# Substitutions in a nanobody against Lactobacillus RelE

The target is the addiction module toxin RelE from Lactobacillus.

Target sequence: MFEFEYYDWDEFSNFLESLPEKERVKFAGTIAKIENRGFYVAAKQRWTRKISGQINLLEIRSKFSSNIVRAPYFRSSNGKYVITHGFRKKSQKMPKKELDKALERRRLYEERYGVD

Starting nanobody, numbered sequentially along the chain: QLQLVESGGGLVQAGGSLRLSCTASGSAPAMGWFRQGPGKEREFVAVIYALSGRTYYVDSVKGRFTISRDNAKNTLYLQMNSLKSEDTAVYYCAANKGGAYDFDYWGKGTRVTVSS

Predicted complex (target, then binder):
Amino acid sequence: MFEFEYYDWDEFSNFLESLPEKERVKFAGTIAKIENRGFYVAAKQRWTRKISGQINLLEIRSKFSSNIVRAPYFRSSNGKYVITHGFRKKSQKMPKKELDKALERRRLYEERYGVD
Amino acid sequence: QLQLVESGGGLVQAGGSLRLSCTASGSAPAMGWFRQGPGKEREFVAVIYALSGRTYYVDSVKGRFTISRDNAKNTLYLQMNSLKSEDTAVYYCAANKGGAYDFDYWGKGTRVTVSS
Repeated sequence: MFEFEYYDWDEFSNFLESLPEKERVKFAGTIAKIENRGFYVAAKQRWTRKISGQINLLEIRSKFSSNIVRAPYFRSSNGKYVITHGFRKKSQKMPKKELDKALERRRLYEERYGVD
Repeated sequence: QLQLVESGGGLVQAGGSLRLSCTASGSAPAMGWFRQGPGKEREFVAVIYALSGRTYYVDSVKGRFTISRDNAKNTLYLQMNSLKSEDTAVYYCAANKGGAYDFDYWGKGTRVTVSS
């Protein structure tokens, strides 16, 4: 059992509040289920998956109706699991803009908080 | 900057109850209570996590203290029941807004005195 960290909580909480209530409740619930059940169960249940073509970058996914709410995360060298941000897209493909944002935030986080 | 303001401290007889409040200027993924008794180091009391709602308590207060929050008011509560003289302390509201560190934001504290 663990707790996610957030690269920028103000941004993430604003993102959550921007969602329709049912999507927000389901996505927040998915995060909590991953924290309670761990990554093995979460992967089998498809609450999380690796991002194609990437090492140490995964995403939390929640589908409601025709919309997908997604949050990239990574495992820091300091042992924490860090959510970089959240976004909402209908497409299953990872948008380049969101991938680039996640990768830059991983780099900055590890530079500041990672261990050698 | 997250600002935290505690209230509700006072003098109470042993066996009595008191409810502390902490008004926050914004949200945080984790918020909690710490206390510092006379001549003692500051110690953890309780924490609540925003998304999961999960709570943790120091053993000495389990079953007597309850941490809760009201998201609409950005207010954190500590319900303290069956108070003992050993609960006499300055109680601090604290928050972790991200990064690798535990709690980076602190209130000024509210004093609780439990008379025998």

All structures and binding outcomes here are predictions, with no measured affinities behind them.

## S27I and Y56F

The first variant combines S27->I with Y56->F and scores far below the starting design, which remains the incumbent. The substitutions remove hydroxyls from residues that hydrogen-bond to target W9 and E3, respectively. The variant cannot be placed reliably on the target, and the two effects cannot be separated.

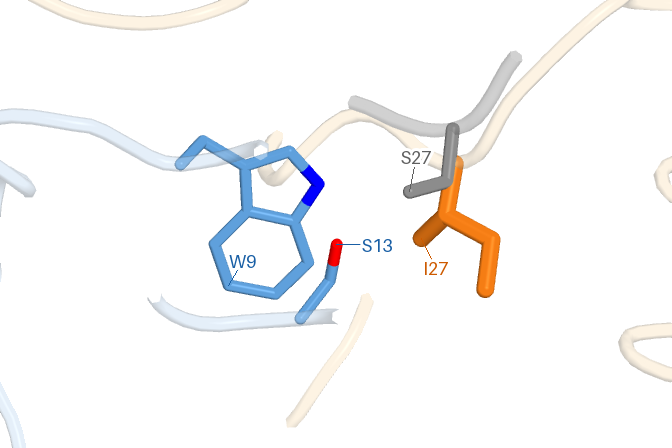
S27->I is shown near target W9 and S13, with the old side chain gray, the new one orange and target residues blue. Each close-up shows one of several predicted models, with close polar atoms joined by dashes; the text counts only contacts that most of the models share.

## G99I

G99->I leaves predicted binding about unchanged. Glycine only grazes target E5, Y109 and Y113, whereas isoleucine rests against Y113, and binder Y101 gains contact with target K80. The added packing brings no evident benefit, and the substitution is dropped.

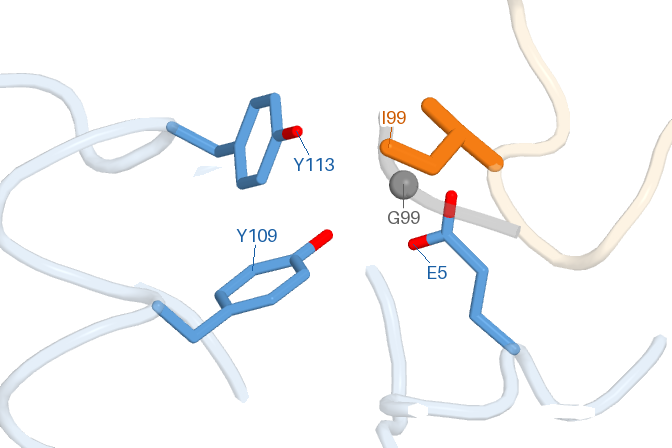
G99->I is shown with target E5, Y109 and Y113.

## P29A and G99L

Together, P29->A and G99->L give a better predicted binder, which becomes the incumbent. Alanine keeps proline's contact with target W9 but not Y6, while leucine reaches target Y7, Y109 and Y113. Binder G98 gains a backbone hydrogen bond with target Y6, and binder K97 now packs against target W9 and D10. Leucine plausibly suits the aromatic patch, although either substitution could supply the gain.

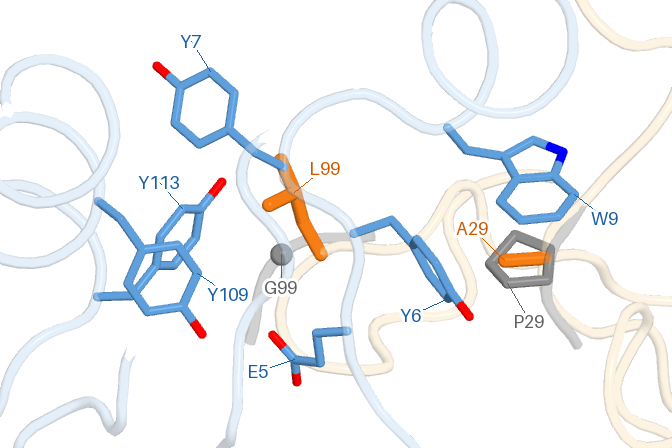
G99->L and P29->A appear with target Y6, Y7, W9, Y109 and Y113.

## L51I

L51->I is favored by the calculation and is carried forward. The side chain stays against target W9 but trades Y6 and L16 for the helical residues A28 and I31. Since the two isomers are similarly hydrophobic, the gain probably reflects shape.

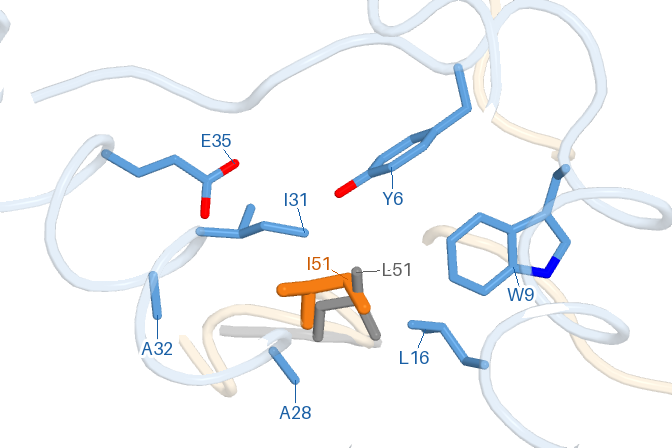
L51->I is shown among target Y6, W9, L16, A28 and I31.

## R54K and G98S

With R54->K and G98->S, the nanobody is predicted to bind much more weakly. Lysine preserves the salt bridge to target E3 and adds contacts with E35 and N36. Serine, however, loses the backbone bond to target Y6, while binder L99 leaves target Y113 and binder Y101 leaves target E3. This suggests a disturbed binder loop, without isolating either substitution.

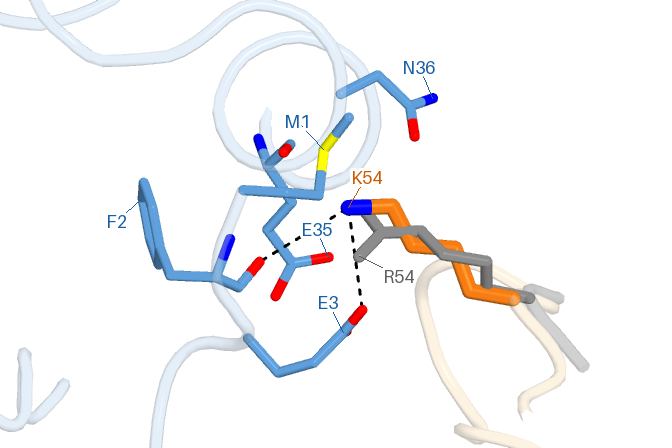
R54->K is shown with target M1, F2, E3, E35 and N36.

## A29P and L99I

The pair A29->P and L99->I scores below the incumbent. Proline regains target Y6, but isoleucine keeps only target Y113, giving up Y7 and Y109, and binder K97 leaves target W9. Branching close to the backbone may prevent isoleucine from spanning the tyrosines, though proline could also contribute.

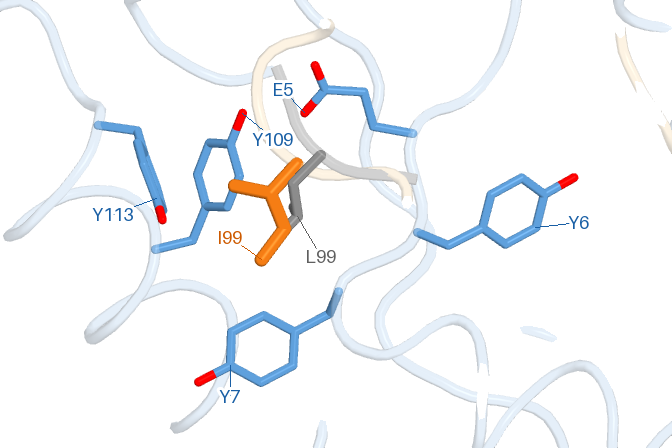
L99->I appears beside target Y7, Y109 and Y113.

## K97A

K97->A is strongly disfavored by the calculation, and no dependable binding pose emerges. Lysine packs against target W9 and D10 and forms a salt bridge with D10. Alanine has neither the reach nor the charge, which likely explains the loss.

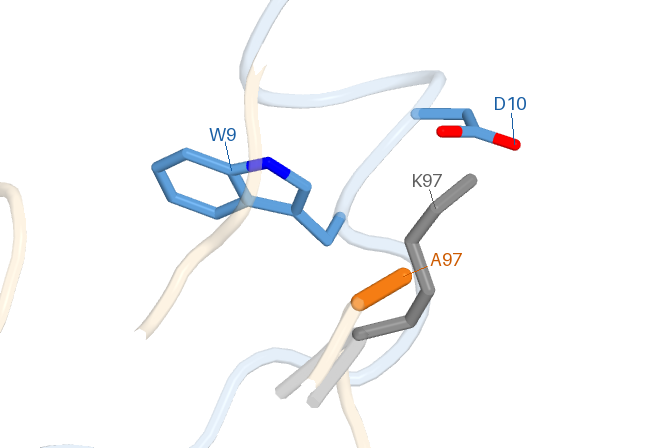
K97->A is shown with target W9 and D10.

## I51V and S52H

Combining I51->V with S52->H yields a poorer predicted binder. Valine retains isoleucine's partners and adds target Y6; histidine keeps serine's hydrogen bond to target E3 and reaches E35 and A32. Amid other gains nearby, binder R54 loses its bond to the target F2 backbone, binder Y101 its bond to the E3 backbone, and binder K97 its packing against target W9. These losses may outweigh the additions.

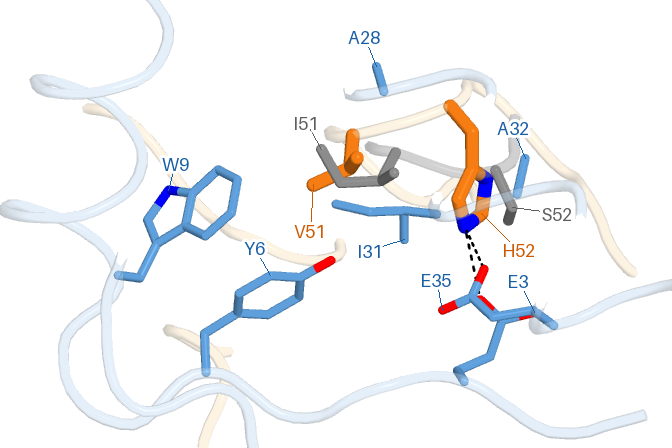
I51->V and S52->H appear with target E3, W9, I31, A32 and E35.

## R54S

The R54->S variant is predicted to bind worse. Arginine lies against target M1, bonds to the F2 backbone and forms a salt bridge with E3, whereas serine offers only a hydrogen bond to E3. Binder Y101 also loses target E3 and E5. A long cationic side chain appears better suited to this acidic segment.

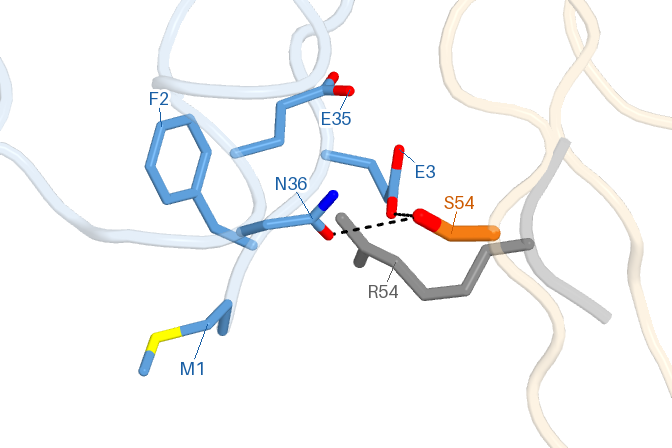
R54->S is shown with target M1, F2 and E3.

## G98A

G98->A scores below the incumbent. The backbone hydrogen bond with target Y6 disappears, and alanine merely brushes target E5. Serine loses the same bond, suggesting that it needs a conformation or close approach that glycine permits.

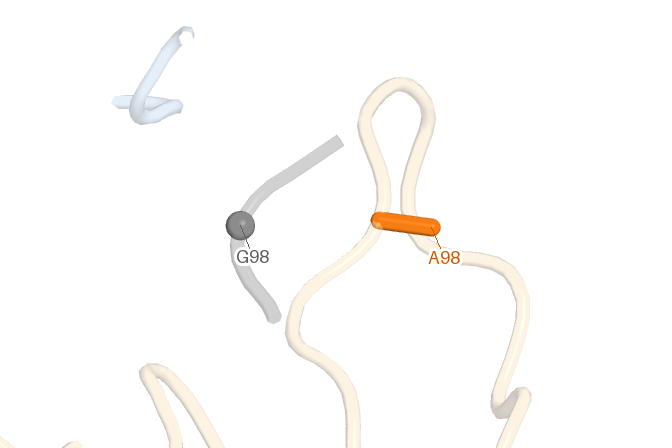
G98->A is shown with the old binder laid onto the new pose.

## S52R and L99F

A far poorer predicted binder results from S52->R with L99->F. In the incumbent, serine bonds to target E3 and leucine fits against target Y7, Y109 and Y113. Either larger replacement might crowd its site, but the modelled complex is too uncertain to tell.

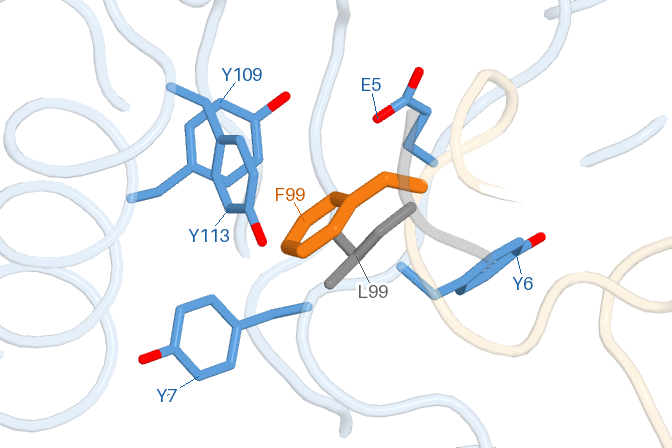
L99->F appears near target Y7, Y109 and Y113.

## A100K

The A100->K variant is predicted to bind more tightly and becomes the incumbent. The backbone hydrogen bond to target E5 persists, and lysine adds packing against target Y113, although binder Y101 loses its bond to the target E3 backbone. Lysine's long aliphatic stem may account for the gain by reaching the ring.

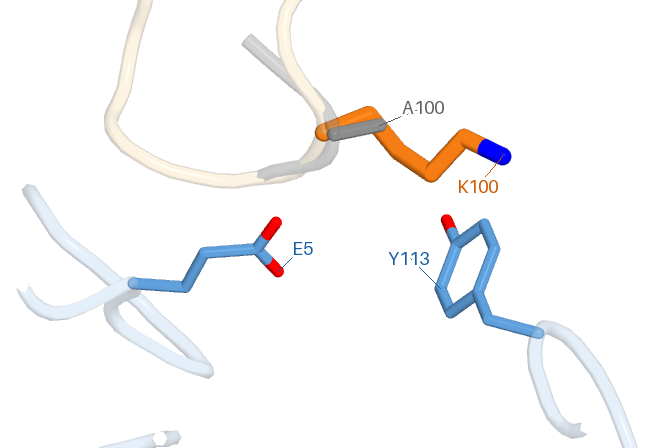
A100->K is shown with target E5 and Y113.

## A29D

A29->D scores far below the new incumbent. Alanine sits against target W9, and the aspartate variant has no trustworthy pose. Burying a carboxylate beside that ring, on an already acidic surface, is probably costly.

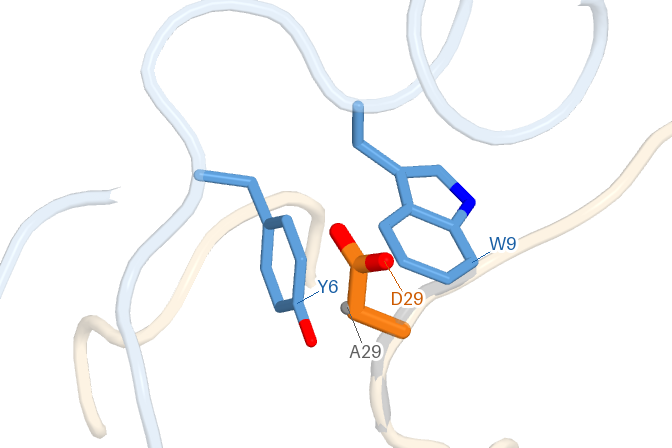
A29->D is laid onto the earlier design's pose beside target Y6 and W9.

## A29Y

The calculation heavily disfavors A29->Y. Tyrosine keeps the contact with target W9, adds Y6, and hydrogen-bonds to E3 and the F4 backbone. These contacts do not explain the drop; the position may simply tolerate little bulk.

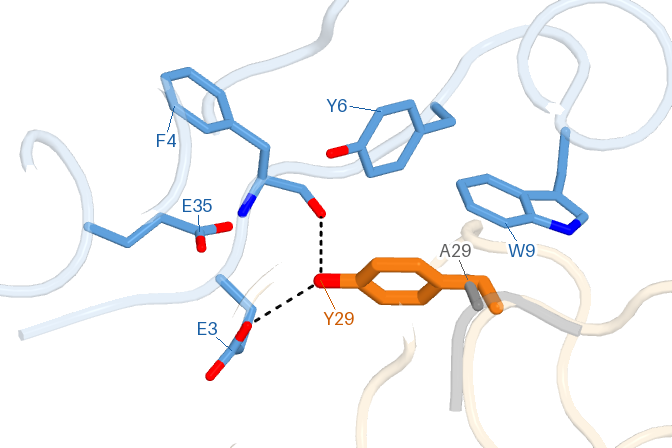
A29->Y appears with target E3, F4, Y6 and W9.

## K100V

K100->V makes a poorer predicted binder. Valine preserves the backbone bond to target E5, but its side chain lies against E5 instead of Y113. This supports the inference that lysine's reach is useful, though its charge may also matter.

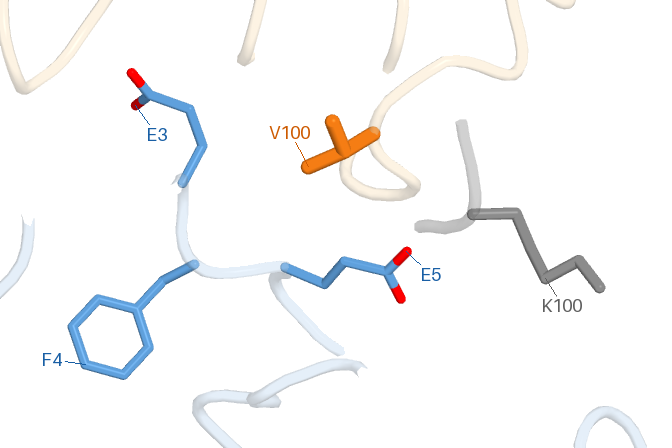
K100->V is shown near target E3, F4 and E5, with the old binder laid onto the new pose.

## Y49R and I51F

The variant carrying Y49->R and I51->F is predicted to bind worse. Arginine keeps tyrosine's packing against target E3 and adds salt bridges to E3 and E35 and a bond to the F4 backbone. Phenylalanine extends isoleucine's contacts to target Y6, F12, L16 and A32. Only the bond from binder S52 to target E3 is lost, so the contacts leave the result largely unexplained.

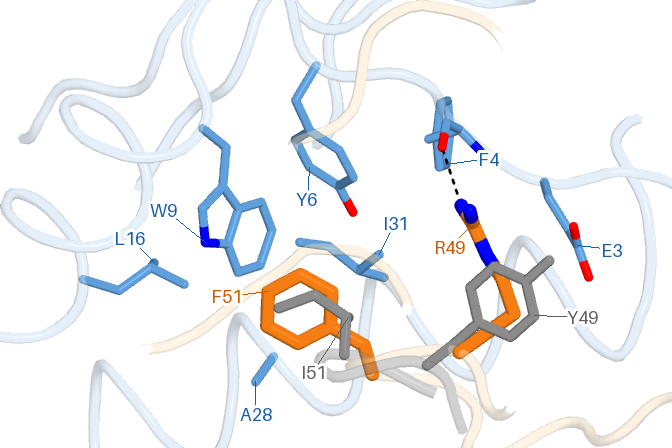
I51->F and Y49->R appear with target E3, F4, W9, L16 and I31.

## A50D

A50->D is disfavored by the calculation. Both residues touch target W9, and binder Y56 gains a hydrogen bond to target E3. With no contact lost, the penalty may come from placing a negative charge against the tryptophan.

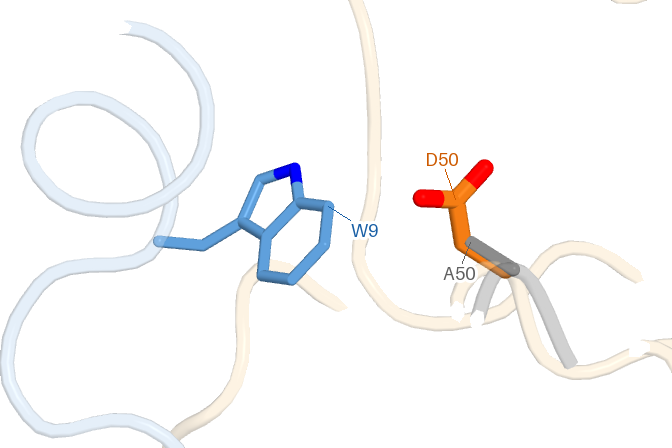
A50->D is shown beside target W9.

## L99G and K100V

Together, L99->G and K100->V score far below the incumbent. Glycine gives up leucine's packing against target Y109 and Y113. Valine touches Y113 but loses the backbone bond to target E5, and binder G98 loses its bond to target Y6. Because K100->V alone costs less, leucine probably helps hold this loop in place.

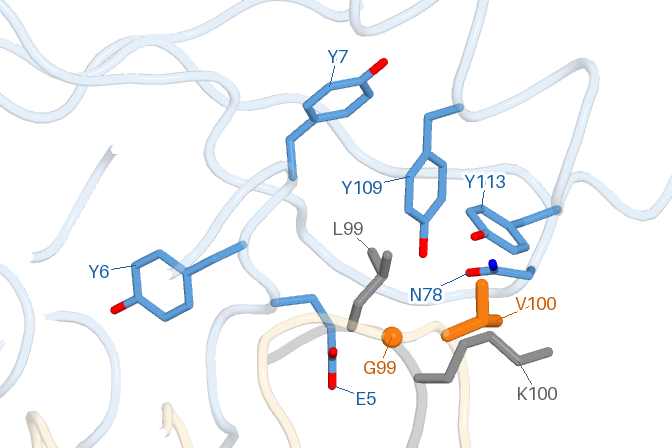
L99->G and K100->V appear with target E5, Y6, Y109 and Y113.

## P29A, L51I, G99L and A100K combined

The best design carries P29->A, L51->I, G99->L and A100->K. It is predicted to bind far better than the starting nanobody, with a confidently modelled interface.

Final sequence: QLQLVESGGGLVQAGGSLRLSCTASGSAAAMGWFRQGPGKEREFVAVIYAISGRTYYVDSVKGRFTISRDNAKNTLYLQMNSLKSEDTAVYYCAANKGLKYDFDYWGKGTRVTVSS

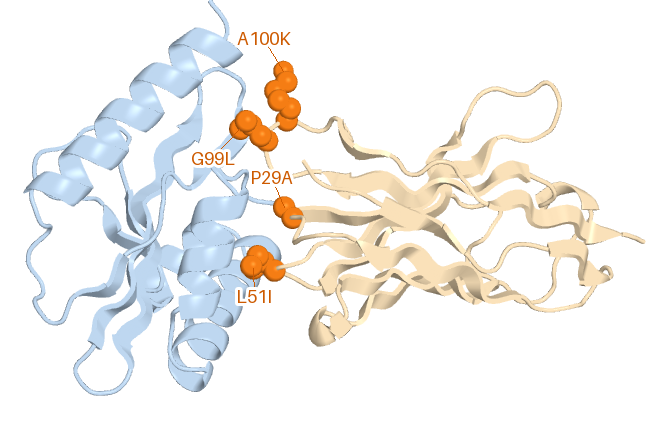
The final complex shows the target in pale blue, the binder in pale orange and the substituted side chains as orange spheres.

The predictions favor a binder that surrounds target W9 with compact nonpolar side chains: alanine at positions 29 and 50, and isoleucine at 51, which also meets target A28 and I31. They favor long cationic residues at the neighboring acids, with binder K97 pairing with target D10 and binder R54 with target E3. Binder S27 and S52 supply hydrogen bonds to target W9 and E3, although neither is tested alone.

In the binder loop following K97, the preferred pattern is glycine at 98 for backbone pairing with target Y6, leucine at 99 against target Y109 and Y113, and lysine at 100 reaching Y113. The calculations argue against aspartate beside target W9, a large ring at binder position 29, a side chain at 98, and shortening binder R54, K97 or K100. Extra contacts alone are a poor guide, since several variants gain them and still have weaker predicted binding.